Side-chain swaps in a nanobody against a carrier domain-containing protein

The target is a carrier domain-containing protein from Paracoccaceae.

Target sequence: MTALIETELFQFLRAQVVQRSRAPAERVTPDAKLSDLGMQSIDAVLLCGEIEDRFEVEIDPSEIFEHETVGDFAQSVLGRLAA

Starting nanobody, numbered sequentially along the chain: QVQLQESGGGLVQAGGSLRLSCAASGGSISYRAMAWFRQAPGKAREFAAGINGNGSSTDYEDSVKGRFTISRDNAKNTMYLQMNSLKPEDTAVYYCAAGYVRRGDFRRLLERADYWGKGTQVTVSS

Computed backbone of the complex, before any changes:
């Protein structure tokens, strides 16, 4: 069983957040809120696009804002990869 | 770095059966779709069977449907192809592939696979 933080998806997501915000990598945890990490709305939309391209998954850009934490968003995406 | 290795190929008489395995090492493959492709001499590599990451959805090329069964065991990090009622036209090198593709679009692994095995020869004699 692979913990969320060890998945390729979460590692990719964390790298994208770090690239597009001023947050250090250690602050991008499953419990973190995107609103607390200093990402603008446009950066969140672009992050979704990068995930779609890498993992061949469809993400409605609005859904990243519907999740309270980075971990909840990542889990939603991860479930689509397996199915 | 994930590596894929096929096994189980060989020579078999028409009407016989073989079971191919594709073992992954160096990391988990459980979120990636996987597929078997085959390449007969002088022909393009062609889709045979595909399976999604959790094993709940499969698809088959028409000429093998009903004879071949793809499966996976994520605890063993391994995919399988059970090949029954083999025909001479099934003779080919069989390759496993793994990657991310849209749901059900296993044929795109031909272009999108992150990992390929080296292939295993299946020869079906008449």
């Amino acid at each position: 069983m692979t913990a969320l933080i060890e998945t390729e998806l979460f590692q990719f997501l964390r790298a994208q957040v770090v690239q597009r915000s001023r947050a250090p990598a250690e602050r991008v945890t499953p419990d973190a809120k995107l609103s607390d990490l200093g990402m603008q709305s446009i950066d969140a939309v672009l992050l979704c696009g990068e995930i779609e391209d890498r993992f061949e998954v469809e993400i409605d850009p609005s859904e990243i804002f519907e999740h309270e934490t980075v971990g909840d968003f990542a889990q939603s995406v991860l479930g689509r990869l397996a199915a | 770095q994930v590596q894929l290795q096929e096994s189980g190929g060989g020579l078999v008489q028409a009407g016989g059966s073989l079971r191919l395995s594709c073992a992954a090492s160096g990391g988990s493959i459980s979120y990636r779709a996987m597929a078997w492709f085959r390449q007969a001499p002088g022909k393009a590599r062609e889709f045979a069977a595909g399976i999604n990451g959790n094993g709940s959805s499969t698809d088959y090329e028409d000429s093998v449907k009903g004879r071949f069964t793809i499966s996976r065991d994520n605890a063993k990090n391994t995919m399988y192809l059970q090949m029954n009622s083999l025909k001479p036209e099934d003779t080919a090198v069989y390759y496993c592939a793994a990657g991310y593709v849209r749901r059900g679009d296993f044929r795109r692994l031909l272009e999108r696979a992150d990992y390929w095995g080296k292939g295993t020869q299946v020869t079906v004699s008449s």

Every structure and binding effect described here is computed, and none is measured.

1. Q: With the starting nanobody as the parent, what happens on making Y100D, R102F and R103D in CDR3? A: The design ranks far lower, and the parent stays. In the parent, Y100 hydrogen-bonds to target E8 and rests against target R54, F55 and L81, while R102 forms a salt bridge with target E58 and R103 touches target A83. The variant cannot be placed reliably. Trading a ring and positive charges for an added acid probably suits this glutamate-rich site poorly.

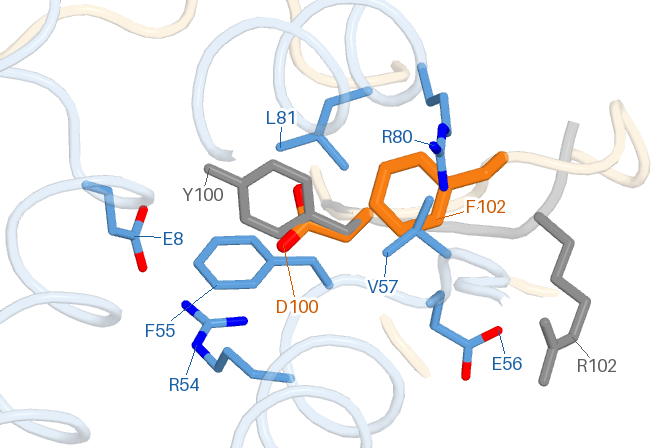
Y100D and R102F on the parent's pose near target E8, F55 and E56, with old side chains gray, new ones orange and target residues blue. Dashes in these pictures mark polar contacts in a single prediction; some don't hold up in repeat predictions, and the text doesn't count them.

2. Q: What about Y31M in CDR1, with R102K and R103N in CDR3? A: This design ranks higher and becomes the parent, carrying all three swaps forward. Where Y31 lay against target L78, M31 reaches L81 and A82 as well. K102 stays against target E56 but loses the salt bridge to E58, which N103 only grazes. A flexible methionine may fit the nonpolar patch well enough to offset that loss, though no single swap can take the credit.

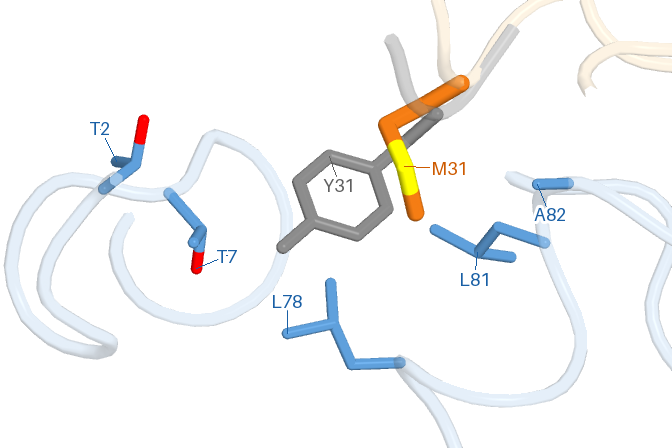
Y31M beside target L78, L81 and A82.

3. Q: How does CDR3 respond to Y100A, V101Y and R112Y? A: The result ranks far below the parent. Alanine lacks the ring and hydroxyl that Y100 presents to the target. Tyrosine cannot reproduce the salt bridge from R112 to target E56, and it adds bulk at position 101, where valine only brushes E56. With no dependable model of the complex, these remain likely costs.

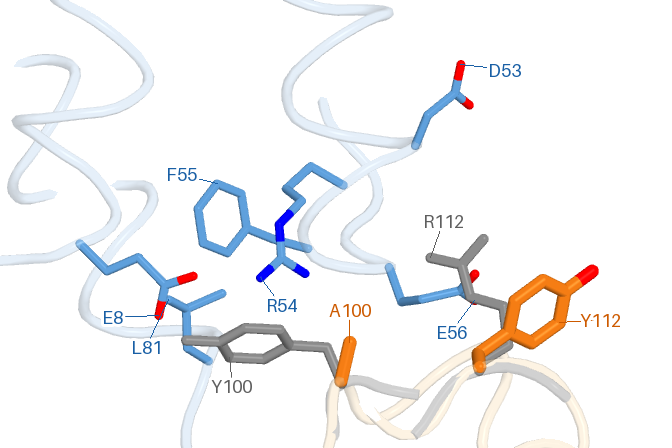
Y100A and R112Y on the parent's pose, with target E8, D53, F55 and E56.

4. Q: Suppose we make N54L in CDR2, with K102Y and R108N in CDR3? A: The design ranks much lower. The parent's N54 bonds to target A82 through its backbone, something leucine could in principle also do. K102 and R108 both sit at target E56, the arginine forming a salt bridge. Removing their positive charge is a plausible cause, although the new arrangement is uncertain.

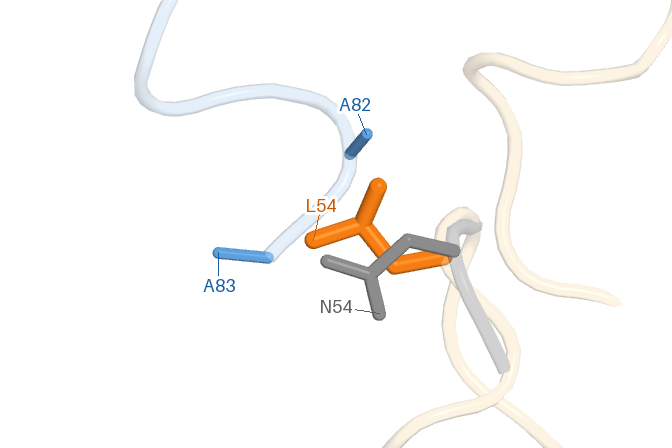
N54L on the parent's pose, beside target A82 and A83.

5. Q: Where do G53L, Y100F and K102L put the design? A: Far lower than the parent, with no trustworthy placement. G53 in CDR2 makes a backbone hydrogen bond with target A82, and a leucine might crowd that close approach. Phenylalanine keeps the ring of Y100 but drops the hydroxyl that bonds to target E8. K102L also takes a positive charge away from target E56.

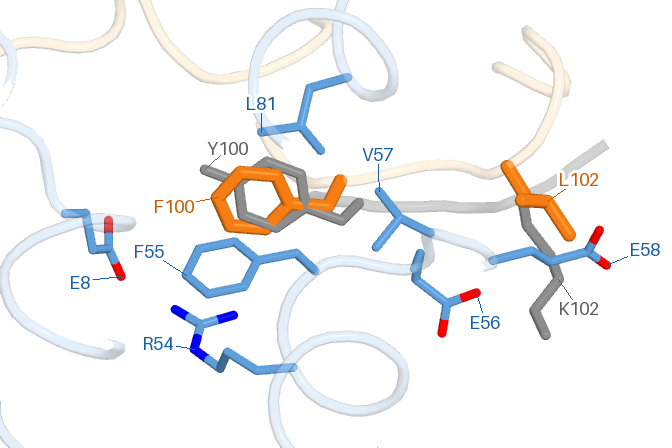
Y100F and K102L among target E8, F55, E56 and E58.

6. Q: And if the swaps are G53W, Y100F and R112A? A: This combination ranks far lower. In the parent, R112 pairs with target E56 and hydrogen-bonds to the backbone of target D53, work that a methyl side chain cannot do. The hydroxyl at 100 goes too, and a large ring replaces glycine beside target A82. The modelled complex is too uncertain to separate these effects.

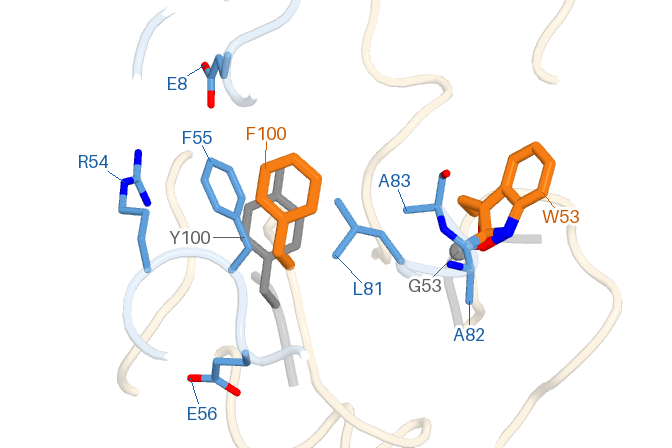
Y100F and G53W with target E8, F55, L81 and A82.

7. Q: What follows from R32K in CDR1, with N103G and R112H in CDR3? A: The design ranks much lower. K32 behaves like the arginine, pairing with target E8 while sitting near the like charge of target R54. G103 gives up only a faint touch on target E58, but H112 loses the hold that R112 has on target D53 and E56. That looks like the main cost, since histidine is shorter and mostly uncharged, although the swap is not tested alone.

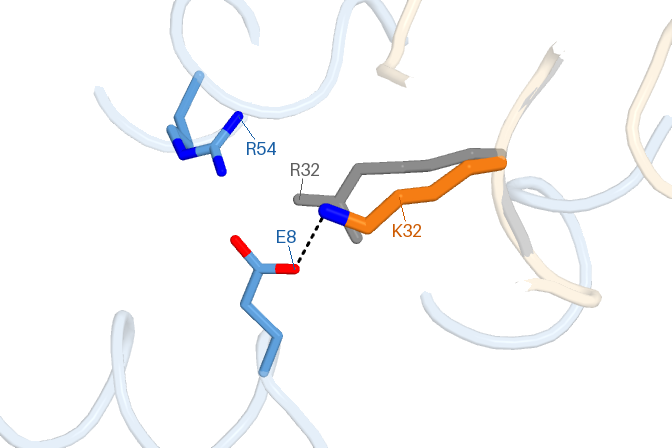
R32K near target E8 and R54.

8. Q: How do M31T and A33S in CDR1 fare alongside N52T in CDR2? A: Together they rank lower than the parent. T31 only skims target L78, L81 and A82, where methionine sits snugly. Position 33 still has no lasting contact, and T52 meets target A83 as asparagine does. Elsewhere, K102 gains a backbone hydrogen bond with target E56, but Y100 loses its bond to target E8 and its contact with R54. Looser packing at 31 and 100 may explain the drop.

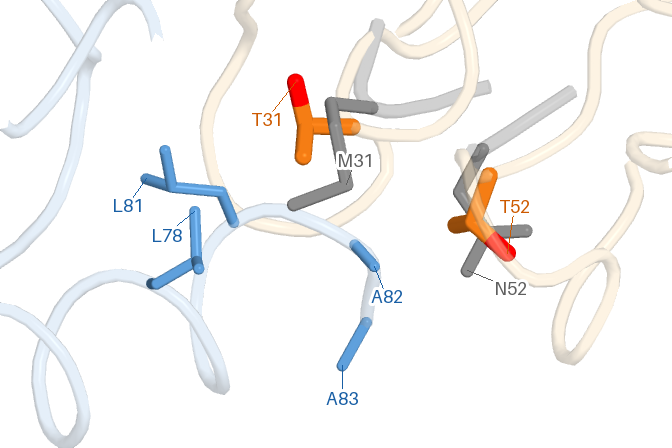
M31T and N52T beside target L78, L81, A82 and A83.

9. Q: What do K102R, R112W and D114H do in CDR3? A: They send the design far lower in rank. The parent has salt bridges from R112 to target E56 and from D114 to target R54, and neither tryptophan nor histidine supplies the matching charge. No reliable complex emerges, but those losses probably outweigh anything arginine offers at 102.

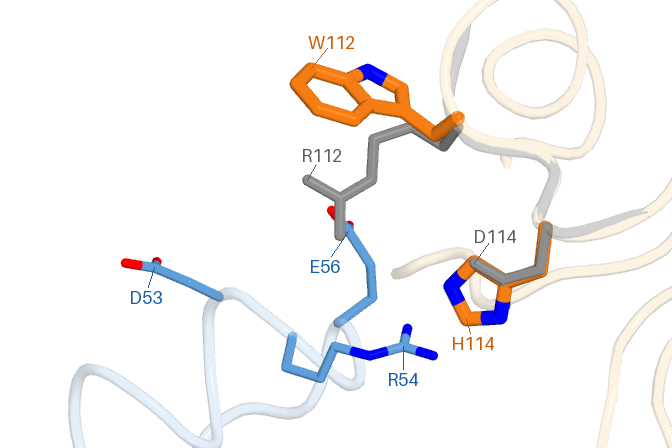
R112W and D114H on the parent's pose, near target D53, R54 and E56.

10. Q: What comes of R32H and A33N in CDR1, with K102R in CDR3? A: The design ranks higher, and all three swaps pass into the new parent. H32 hydrogen-bonds to target E8 in place of a salt bridge, and no longer sets a positive charge beside target R54. N33 gains contact with target A82, while R102 adds a backbone hydrogen bond with target E56 and a salt bridge to E58. Elsewhere, Y115 bonds to target E8 and R112 to the backbone of target R54, though Y100 leaves target E56 and D114 nears the like charge of target E8. The gain plausibly reflects better polar pairing overall, with each swap's share unknown.

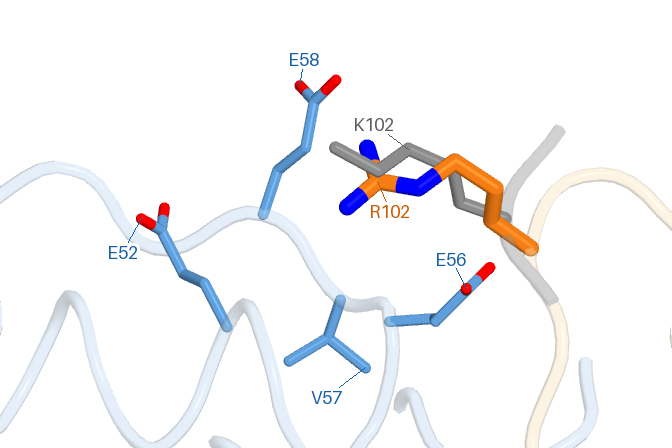
K102R with target E52, E56, V57 and E58.

11. Q: Where does a design with N52Y, R102K and R112Q land? A: It ranks far lower, and its position on the target is unresolved. Glutamine can hydrogen-bond but lacks the charge that R112 offers target E56. Tyrosine may be too bulky where N52 meets target A83. Lysine at 102 is tolerated in design 2, so it seems unlikely to explain so large a fall alone.

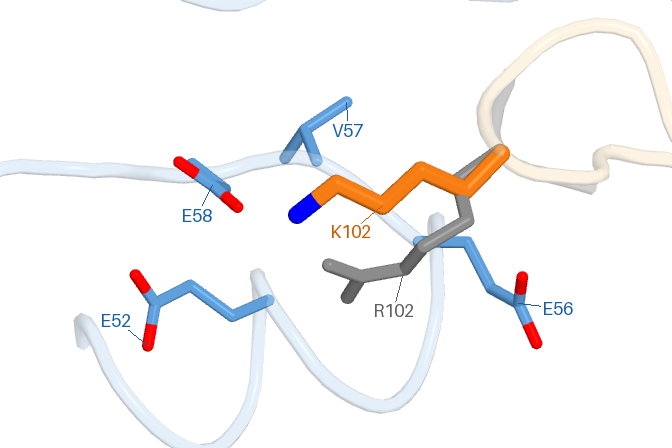
R102K on the parent's pose, beside target E56 and E58.

12. Q: What if CDR3 takes Y100V, R108W and Y115R? A: The outcome is a much lower rank. Both of the parent's tyrosines hydrogen-bond to target E8, and R108 pairs with target E56. Valine has neither the hydroxyl nor the broad face of Y100, and tryptophan is neutral. Arginine at 115 could in principle pair with E8, but no credible model shows it doing so.

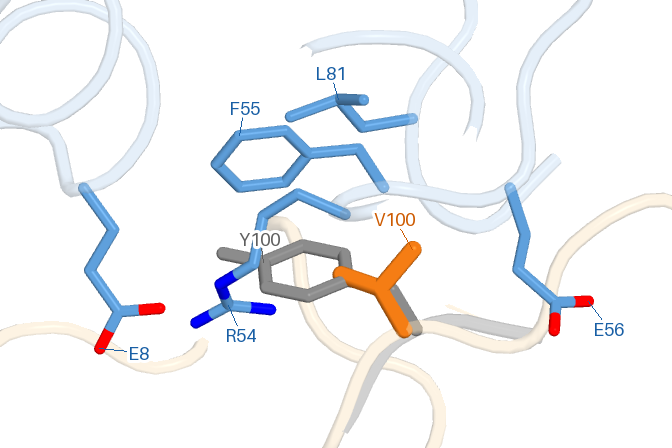
Y100V on the parent's pose, among target E8, R54, F55 and L81.

13. Q: How about N33E, R102K and R108L? A: Against the parent, this design ranks far lower. Glutamate puts an acid where N33 touches target A82, leucine cannot keep the salt bridge from R108 to target E56, and lysine may loosen the link to target E58. The geometry is unsettled, but a more negative binder probably matches this acidic surface less well.

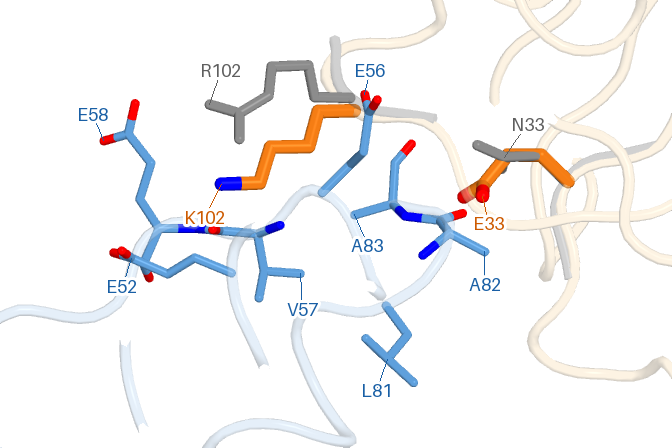
R102K and N33E on the parent's pose, with target E56, E58 and A82.

14. Q: What is the effect of M31L and H32K in CDR1, plus F106L in CDR3? A: The design ranks far lower and finds no convincing placement. Branched leucine may fit target L78 differently from methionine, and lysine at 32 may bring positive charge back near target R54. F106 has no steady contact with the target, so any role it plays, perhaps in supporting the loop, would be indirect. The contacts do not explain a drop this large.

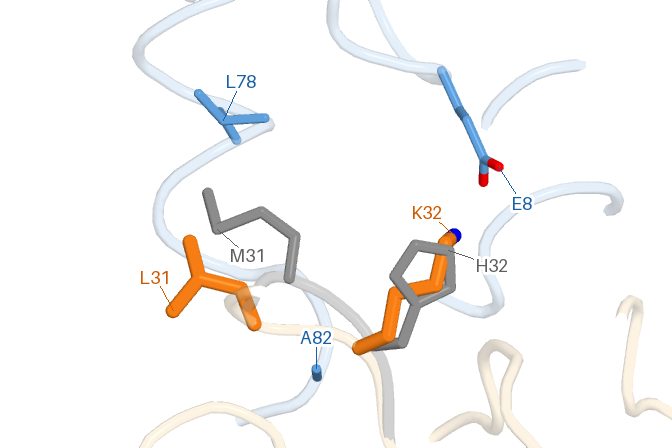
M31L and H32K on the parent's pose, near target E8, L78 and A82.

15. Q: Suppose the swaps are N52S, Y100R and D114R? A: That design ranks much lower. D114R turns the salt-bridge partner of target R54 into a like charge, and Y100R puts another positive group where the ring lay against that same residue. Serine shortens the side chain beside target A83. Repulsion is a reasonable inference, though there is no firm structure to check it against.

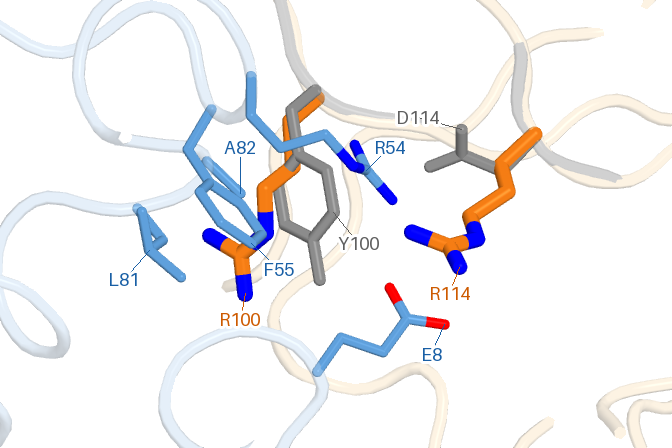
Y100R and D114R on the parent's pose, with target E8, R54 and F55.

16. Q: How does Y100R do in the company of R108T and D114S? A: The trio ranks far below the parent. Small neutral side chains cannot keep the salt bridges from R108 to target E56 and from D114 to target R54. Arginine is also probably a poor substitute for a ring against target F55 and L81. Where this variant would sit remains unclear.

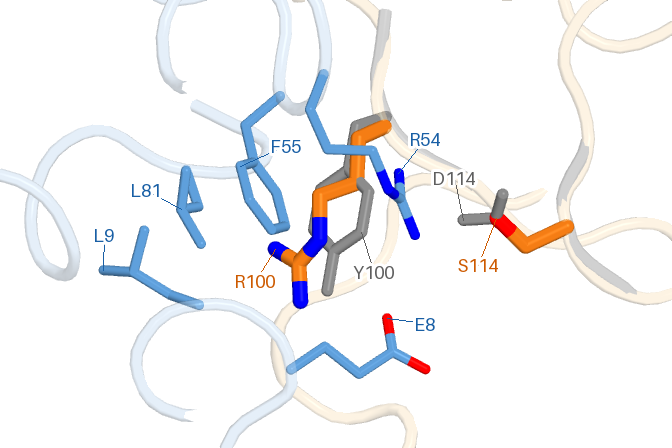
Y100R and D114S on the parent's pose, near target E8, R54, F55 and L81.

17. Q: What do V101P, R102L and Y115R bring to CDR3? A: A far lower rank, without a dependable complex. V101 hardly meets the target, but proline could reshape the backbone next to Y100. Leucine cannot form the salt bridge that R102 makes with target E58, and Y115R removes the ring lying against target E8. Any of these could contribute.

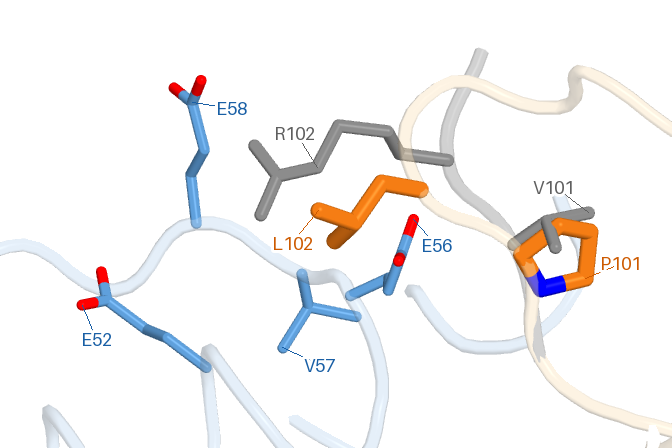
R102L and V101P on the parent's pose, beside target E56, V57 and E58.

18. Q: And V101A, R102Y and Y115F at the same positions? A: This design also ranks much lower. Phenylalanine keeps the ring at 115 but lacks the hydroxyl that bonds to target E8. Tyrosine at 102 offers no charge to target E58, and alanine trims a marginal contact with target E56. Lost polar pairing is a likely cause, but the variant cannot be positioned well enough to tell.

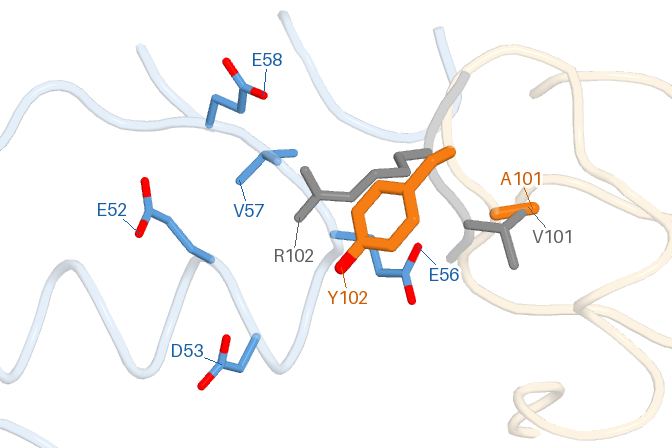
R102Y and V101A on the parent's pose, with target D53, E56 and E58.

Design 10 is the best overall. It carries Y31M, R32H, A33N and R103N, with position 102 back to its original arginine. It ranks far higher than the starting nanobody, and its interface is predicted with moderate confidence.

Final sequence: QVQLQESGGGLVQAGGSLRLSCAASGGSISMHNMAWFRQAPGKAREFAAGINGNGSSTDYEDSVKGRFTISRDNAKNTMYLQMNSLKPEDTAVYYCAAGYVRNGDFRRLLERADYWGKGTQVTVSS

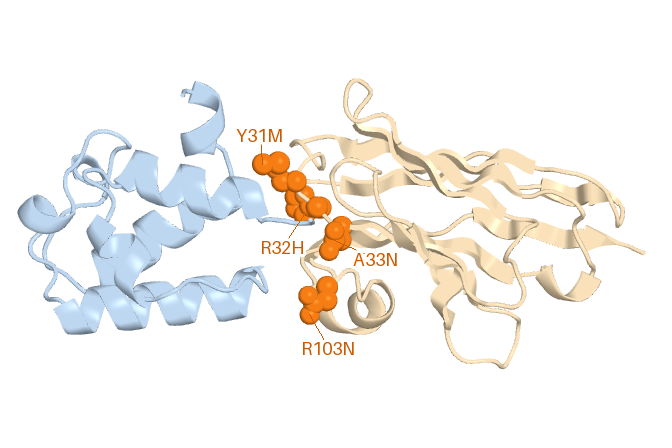
The whole final complex, with the target pale blue, the binder pale orange and side chains that differ from the start as orange spheres.

What does this target want from a binder? The predictions favor a CDR3 that answers its charges: arginines at 102, 108 and 112 facing target E56 and E58, and aspartate at 114 facing target R54. Lysine can serve at 102, though without the salt bridge to E58. They also favor tyrosine at 100, with its ring against target R54, F55 and L81 and its hydroxyl on E8, joined at that glutamate by the binder's H32 and Y115. Along the target's end, from L78 to A83, the preferred binder residues are a flexible nonpolar methionine at 31, modest polar side chains at 33 and 52, and glycine at 53 for a close backbone hydrogen bond.

The predictions argue against replacing Y100, removing the charge at 102, 108, 112 or 114, and adding bulk at binder positions 52 to 54. Because every swap is made alongside others, these preferences are inferred from combinations, and their effect on real binding is untested.